# Nanobody mutations against a Vibrio antitoxin-domain protein

The target is the antitoxin Xre/MbcA/ParS-like toxin-binding domain-containing protein from Vibrio ishigakensis.

Target sequence: MQSQLDKSIQILSTWGANASQVEAILTSEFIQSELETRTKHIIAIQECLELLFSEQKRRVEFMAKKNKSALFPTKKPLEIISSGSLHDLEEVHAKVRSMVCI

Starting nanobody, numbered sequentially along the chain: QVQLVESGGGLVQAGGSLRLSCAASGSILRILEMGWYRQAPGKERELVAAIDIIFDDTYYADSVKGRFTISRDNAKNTVYLQMNSLKPEDTAVYYCAARTRRSSSDYWGQGTQVTVSS

Here is the predicted structure of the unmutated complex.
């Protein structure tokens, strides 16, 4: 649990999240089961990005910067998940996973 | 399942221009890259130009740099190859291709003939 939380915070920071965004997504006020769910989604998103893009620069661009994909036509993925909504996190995970799978 | 339909091929005099189009349909949300390959008789199929659908970066074979331009229309899921200053050596069947994930399955169009007469 603690190492998954640390890993998830590291992933978010790598994508370019600032401290207030990390707090919105992984606030210490969430109960343990909620944090476990959120960290699993964050780690799974990163695993999908590693299958899609071999360079870390491209993963960061996809999440936070240059992303022309039809799946994210208005807001960038990091901006979406920074709402702190579990639904938004699940939606980003589902969209990114759809690029990897059938 | 992605379907690719090419158009715009034909016969042209050396120094002339043609514009190829490739329209993608079907399961297009998984496409990461689209591009053009060509195959002349007795030769292996070679990459001509590609465009990264996610990032809009373009790539060209050295033999076509400065003469060919790849572009796309996001709203139509269509990629174009503008071919200027054509040479007889550009004569080939041109294939549109789409790549999905990094370690990829490729989808191919049926090809369009480009013939450049001297």
């Amino acid at each position: 649990m603690q190492s998954q939380l640390d890993k998830s915070i590291q992933i978010l920071s790598t994508w370019g999240a600032n401290a207030s965004q990390v707090e919105a997504i992984l606030t210490s006020e969430f109960i343990q089961s909620e944090l476990e769910t959120r960290t699993k989604h964050i780690i799974a998103i990163q695993e999908c990005l590693e299958l899609l893009f071999s360079e870390q620069k491209r993963r960061v661009e996809f999440m936070a910067k240059k992303n022309k994909s039809a799946l994210f036509p208005t807001k960038k993925p990091l901006e979406i998940i920074s709402s702190g909504s579990l639904h938004d996190l699940e939606e980003v995970h589902a969209k990114v996973r759809s690029m990897v799978c059938i | 399942q992605v379907q690719l339909v090419e158009s715009g091929g034909g016969l042209v005099q050396a120094g002339g221009s043609l514009r190829l189009s490739c329209a993608a349909s079907g399961s297009i949300l998984r496409i990461l890259e689209m591009g053009w390959y060509r195959q002349a008789p007795g030769k292996e199929r070679e990459l001509v130009a590609a465009i990264d659908i996610i990032f809009d970066d373009t790539y060209y074979a050295d033999s076509v740099k400065g003469r060919f331009t790849i572009s796309r229309d996001n709203a139509k899921n269509t990629v174009y190859l503008q071919m200027n200053s054509l040479k007889p050596e550009d004569t080939a069947v041109y294939y549109c291709a789409a790549r999905t994930r990094r370690s990829s399955s490729d989808y191919w169009g049926q090809g369009t003939q480009v013939t450049v007469s001297s």

All structures and outcomes here are computed predictions, and none has been measured.

## Leu29→Met + Arg30→Gln + Ile54→Glu

How do two CDR1 mutations and one in CDR2 compare with the starting baseline?

Prediction: Binding is greatly reduced, with no reliable pose. In the baseline, Leu29 contacts target Leu71, while Arg30 lies against target Met99 and hydrogen-bonds to the Cys101 backbone. Ile54 meets target Phe62 and Ser69. A charge beside that aromatic ring may be costly, though the three effects cannot be separated.

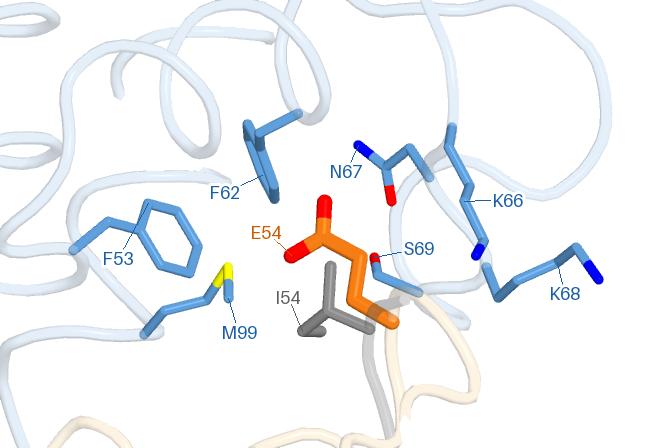
Ile54→Glu overlaid on the earlier pose near target Phe53, Phe62 and Met99, with the old side chain gray, the new orange and target residues blue. Only one of the repeated predictions is pictured each time, with dashes for its possible hydrogen bonds; the text counts only contacts that most of the models share.

## Ile54→Tyr + Arg101→Tyr + Arg102→Tyr

What do three tyrosines across CDR2 and CDR3 do?

Prediction: The mutant ranks far lower and cannot be placed confidently. Binder Arg101 only grazes the target, but Arg102 hydrogen-bonds to the backbone of target Glu50 and Leu51. Losing those bonds, or crowding target Phe62 with Tyr54, could be responsible.

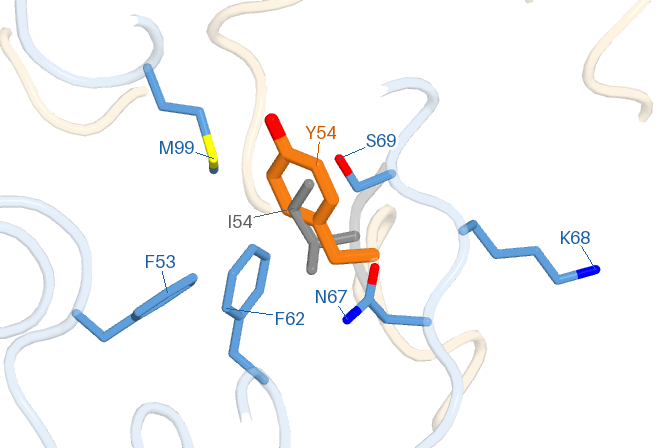
Ile54→Tyr near target Phe53, Phe62 and Met99.

## Leu32→Asp + Ile53→Val

What follows from a charge in CDR1 and a shorter side chain in CDR2?

Prediction: Affinity is much lower, and the pose is uncertain. Leu32 only brushes target Leu52 and Met99, and Ile53 brushes target Lys68. Such light contacts explain little, although aspartate may be poorly solvated beside hydrophobic neighbors.

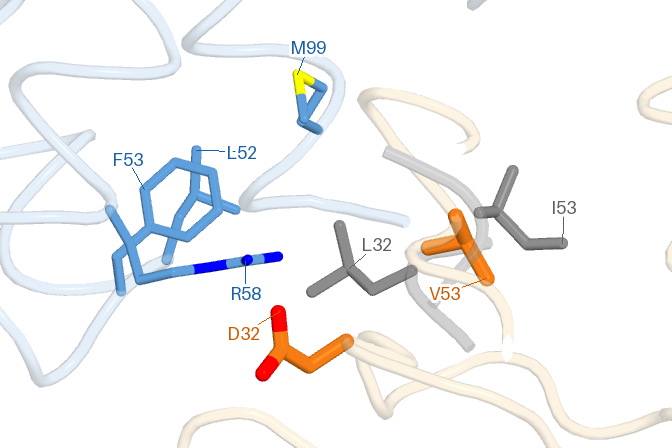
Leu32→Asp + Ile53→Val with target Leu52, Phe53, Arg58 and Met99.

## Asp56→Pro + Arg102→Lys

How does a CDR2 proline fare alongside a different CDR3 cation?

Prediction: Binding is sharply reduced, and no dependable complex emerges. Binder Asp56 hardly reaches target Lys68, but proline could distort its loop. Lysine keeps the charge of binder Arg102 without the guanidinium group suited to bonding with several backbone carbonyls.

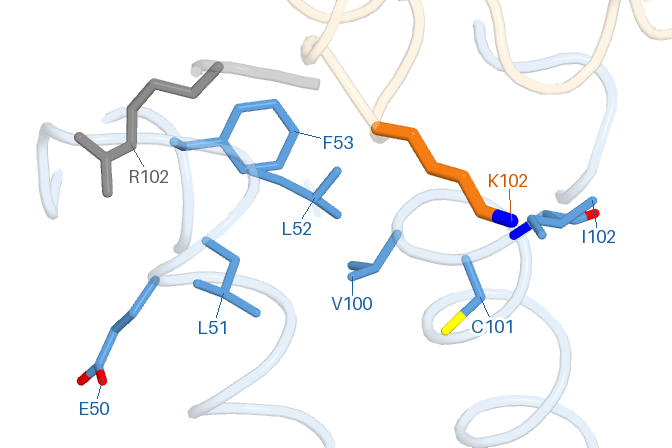
Arg102→Lys overlaid on the earlier pose near target Glu50, Leu51 and Leu52.

## Leu29→Trp + Arg30→Ser + Arg101→His

What happens when tryptophan enters CDR1 and two arginines are replaced?

Prediction: The mutant binds much more tightly and becomes the baseline. Trp29 covers target Ala70 as well as Leu71, and His101 rests on target Leu51, Leu52 and Val100. Ser30 gives up the arginine's hydrogen bond.

Elsewhere, binder Ile54 trades target Ser69 for Phe53 and Met99, framework Arg72 bonds to the target's Lys68 backbone, and binder Arg102 loses its bond to target Glu50. Broader hydrophobic contact plausibly drives the shared gain.

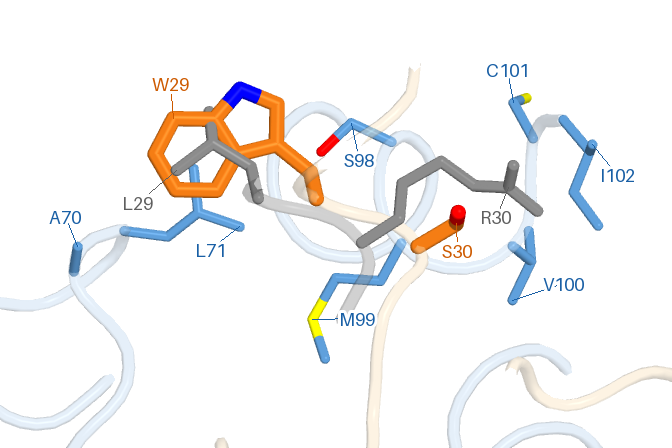
Arg30→Ser + Leu29→Trp near target Ala70, Leu71, Met99 and Cys101.

## Ser30→Trp + Phe55→Lys + Tyr59→Trp

What comes of adding two tryptophans and exchanging a CDR2 ring for lysine?

Prediction: The mutant ranks far lower, without a trustworthy pose. Baseline Phe55 nestles among target Phe53, Arg58, Glu61, Phe62 and Lys66. Lysine would lose the aromatic packing and bring its charge near two target cations, making it the likeliest cause. Binder Ser30 makes only glancing contact, and Tyr59 makes none consistently.

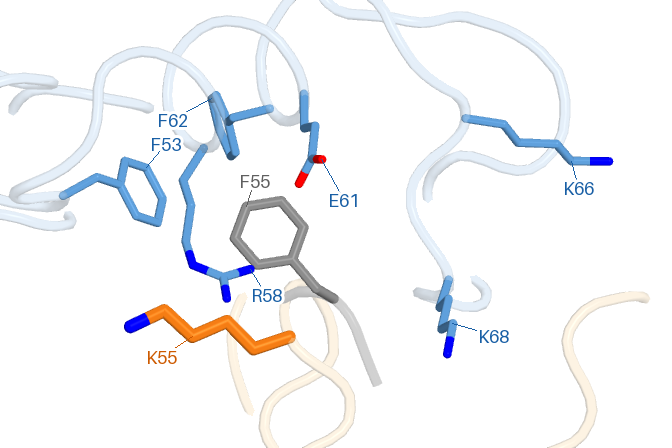
Phe55→Lys among target Phe53, Arg58, Phe62 and Lys66.

## Ser27→Tyr

What does a larger polar side chain do in CDR1?

Prediction: Binding is improved, and this mutant is the new baseline. Ser27 only skims target Ile102, whereas Tyr27 lies against target Cys101 and hydrogen-bonds to the Ser98 backbone. The ring apparently carries the hydroxyl within reach of a partner. Binder His101 gains target Ile102, while Thr100 loses its packing there and Trp29 leaves target Ala70.

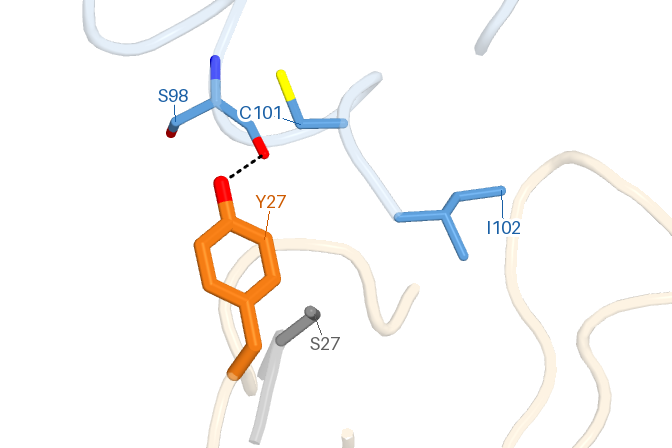
Ser27→Tyr with target Ser98, Cys101 and Ile102.

## Tyr27→Val + Arg102→Leu + Ser105→Ala

How do three aliphatic replacements in CDR1 and CDR3 compare?

Prediction: The mutant binds more weakly. Val27 keeps neither of the tyrosine's contacts, although binder Trp29 picks up a bond to the target's Ser98 backbone. Binder Arg102 and Ser105 both rest on target Ile102 in this baseline; Leu102 keeps that contact and Ala105 does not. The losses at binder positions 27 and 105 may both contribute.

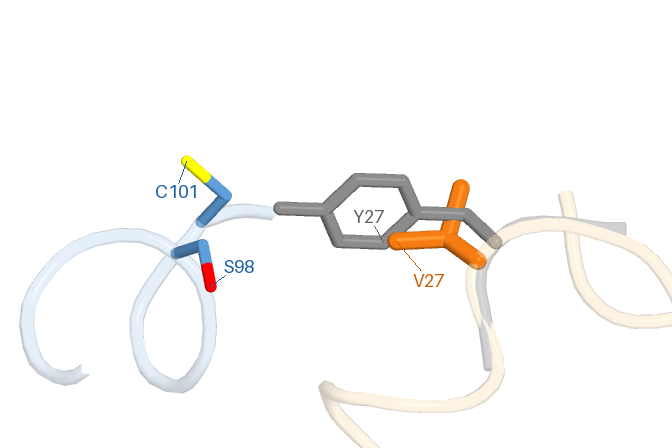
Tyr27→Val beside target Ser98 and Cys101.

## Phe55→Ile + Asp57→Thr + Thr100→Val

What is the effect of three beta-branched replacements in CDR2 and CDR3?

Prediction: Affinity is far lower, and the binder finds no convincing pose. Isoleucine lacks the flat ring that Phe55 sets against target Phe53 and Phe62. Neutral threonine cannot reproduce the salt bridges from Asp57 to target Arg58 and Lys66. Either loss seems more consequential than changing Thr100, which just grazes target Ile102.

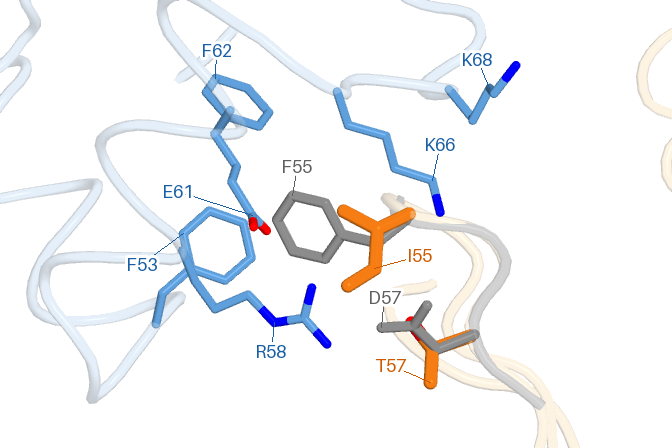
Phe55→Ile + Asp57→Thr overlaid on the earlier pose near target Arg58, Phe62 and Lys66.

## Tyr27→Phe

What happens when this CDR1 ring loses its hydroxyl?

Prediction: Binding is greatly reduced. Phe27 has no lasting target contact, losing both the Ser98 hydrogen bond and the Cys101 packing. The hydroxyl probably holds the ring in place, but that does not explain why the drop exceeds that of the Val27 mutant.

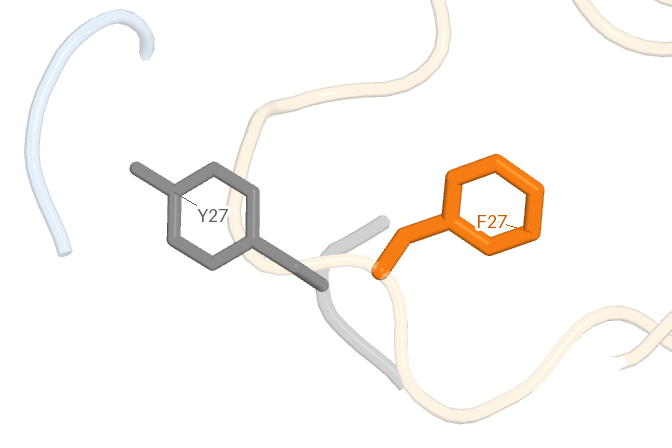
Tyr27→Phe with the old binder overlaid on the new pose and no target residue close enough to draw.

## Trp29→Leu

How does restoring the original CDR1 leucine compare?

Prediction: The mutant ranks lower. Both side chains contact target Leu71, so the contacts alone do not explain the difference. The broader indole may bury more surface, and this reversal suggests that Trp29 contributed to the earlier triple mutant's gain.

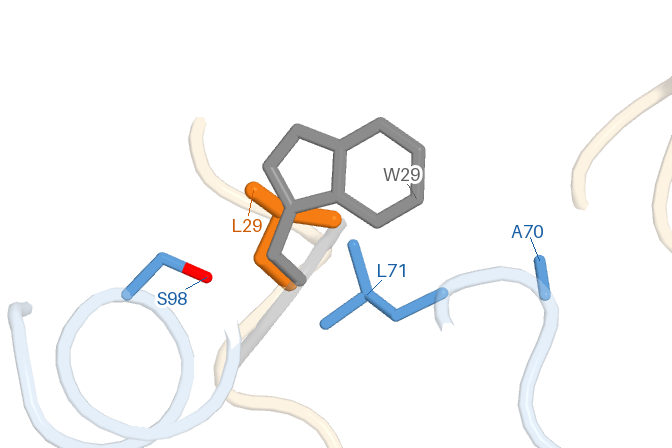
Trp29→Leu near target Ala70, Leu71 and Ser98.

## Thr100→Ser + Arg102→Pro

What do serine and proline do in CDR3?

Prediction: Affinity is lower. Neither new residue keeps contact with target Ile102, and Pro102 only brushes target Leu51 and Leu52. Binder His101 gains a bond to the target's Val100 backbone but loses Leu51, suggesting that the loop settles less favorably.

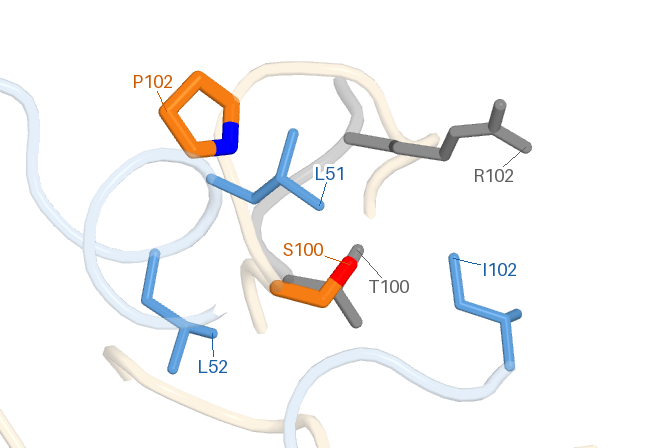
Arg102→Pro + Thr100→Ser with target Leu51, Leu52 and Ile102.

## Leu32→Phe

What does an aromatic ring do at this CDR1 position?

Prediction: The mutant binds much more weakly. Leu32 now sits against target Leu52, while Phe32 makes no stable contact, and binder His101 loses target Ile102. Shape appears to matter here as well as hydrophobicity.

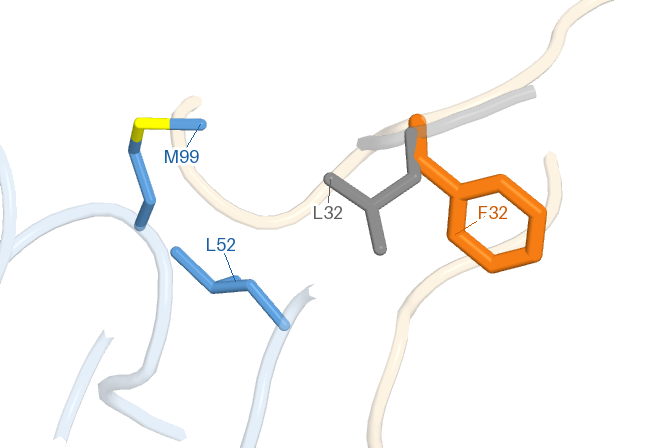
Leu32→Phe near target Leu52 and Met99.

## Ile54→Phe + Asp56→Gly

How does CDR2 respond to one larger and one smaller residue?

Prediction: Binding is strongly reduced. Phe54 keeps target Phe62, Met99 and the backbone bond to Lys68, but exchanges Phe53 for Ser69. Gly56 gives up the aspartate's packing against target Lys68, and binder Phe55 loses its packing on target Lys66. A poorly fitting ring, a looser loop or both may be responsible.

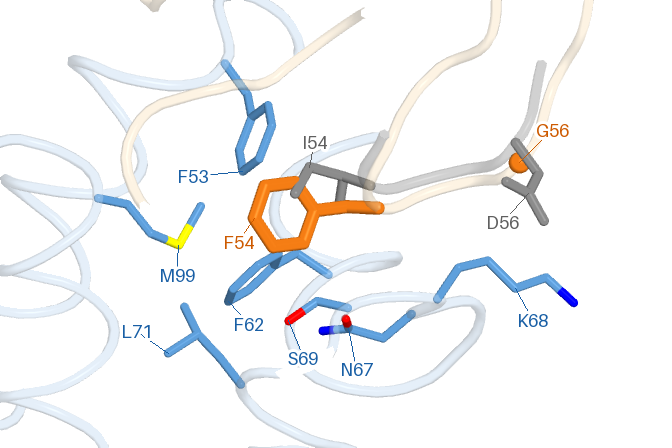
Ile54→Phe + Asp56→Gly near target Phe53, Phe62, Lys68 and Met99.

## Thr100→Asp

What does a negative charge do here in CDR3?

Prediction: Binding is essentially unchanged, so the baseline keeps Thr100. Both side chains merely graze target Ile102, and the charge can probably stay solvated. Binder His101 loses target Ile102 at little apparent cost.

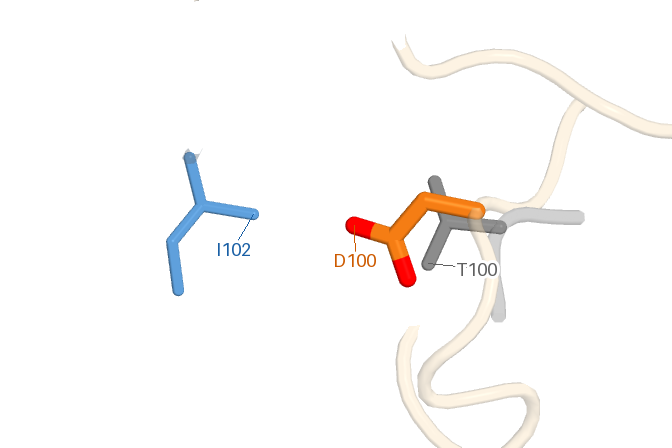
Thr100→Asp beside target Ile102.

## Asp52→Ser + Ile53→Leu

What follows from removing a CDR2 charge and reshaping its neighbor?

Prediction: Affinity is higher, and both mutations are kept. Binder position 52 still has no steady target contact, and Leu53, like isoleucine, only brushes target Lys68 and Ser69. However, framework Arg72 and Asp-free CDR2 now accompany a broader interface: Arg72 settles against target Lys68 and framework Asn74 against Ala70. Binder Phe55 loses its packing on target Lys66, and His101 loses target Ile102. The benefit seems indirect and cannot be assigned to either mutation.

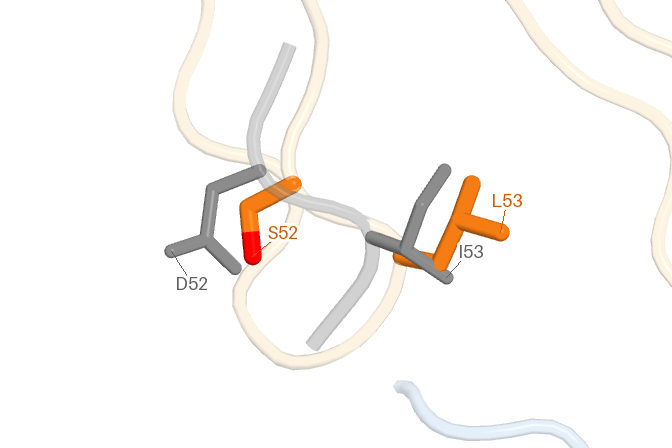
Ile53→Leu + Asp52→Ser, with no target residue close enough to draw.

## The final design

The best design carries Ser27→Tyr + Leu29→Trp + Arg30→Ser + Asp52→Ser + Ile53→Leu + Arg101→His. It is predicted to bind far more tightly than the start, with a confidently modelled interface.

Final sequence: QVQLVESGGGLVQAGGSLRLSCAASGYIWSILEMGWYRQAPGKERELVAAISLIFDDTYYADSVKGRFTISRDNAKNTVYLQMNSLKPEDTAVYYCAARTHRSSSDYWGQGTQVTVSS

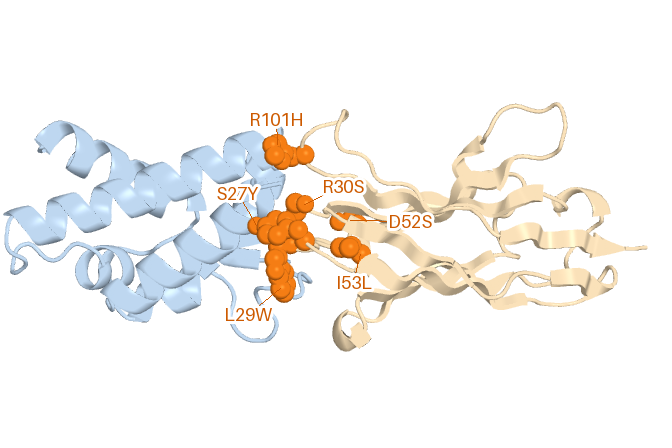
The final complex, with the target pale blue, the binder pale orange and side chains that differ from the start as orange spheres.

## What does this target want from a binder?

The predictions favor a hydrophobic CDR2 center with an acidic edge. Binder Ile54 and Phe55 share target Phe53 and Phe62 and form backbone bonds to target Lys68 and Lys66, while binder Asp57 pairs with target Arg58 and Lys66. Every mutant altering these positions ranks far lower, though each also carries other mutations.

Single mutations give clearer support to CDR1: Tyr27 with its hydroxyl for the target's Ser98 backbone, a broad Trp29 over target Leu71, and an aliphatic Leu32 against target Leu52. Binder His101 covers target Leu51, Leu52 and Val100, and framework Arg72 and Asn74 extend the interface.

Binder position 100 tolerates a negative charge. The predictions argue against phenylalanine at binder positions 27 and 32 and, less conclusively, against charged residues at 32, 54 and 55, rings at 54, and proline at 56 or 102.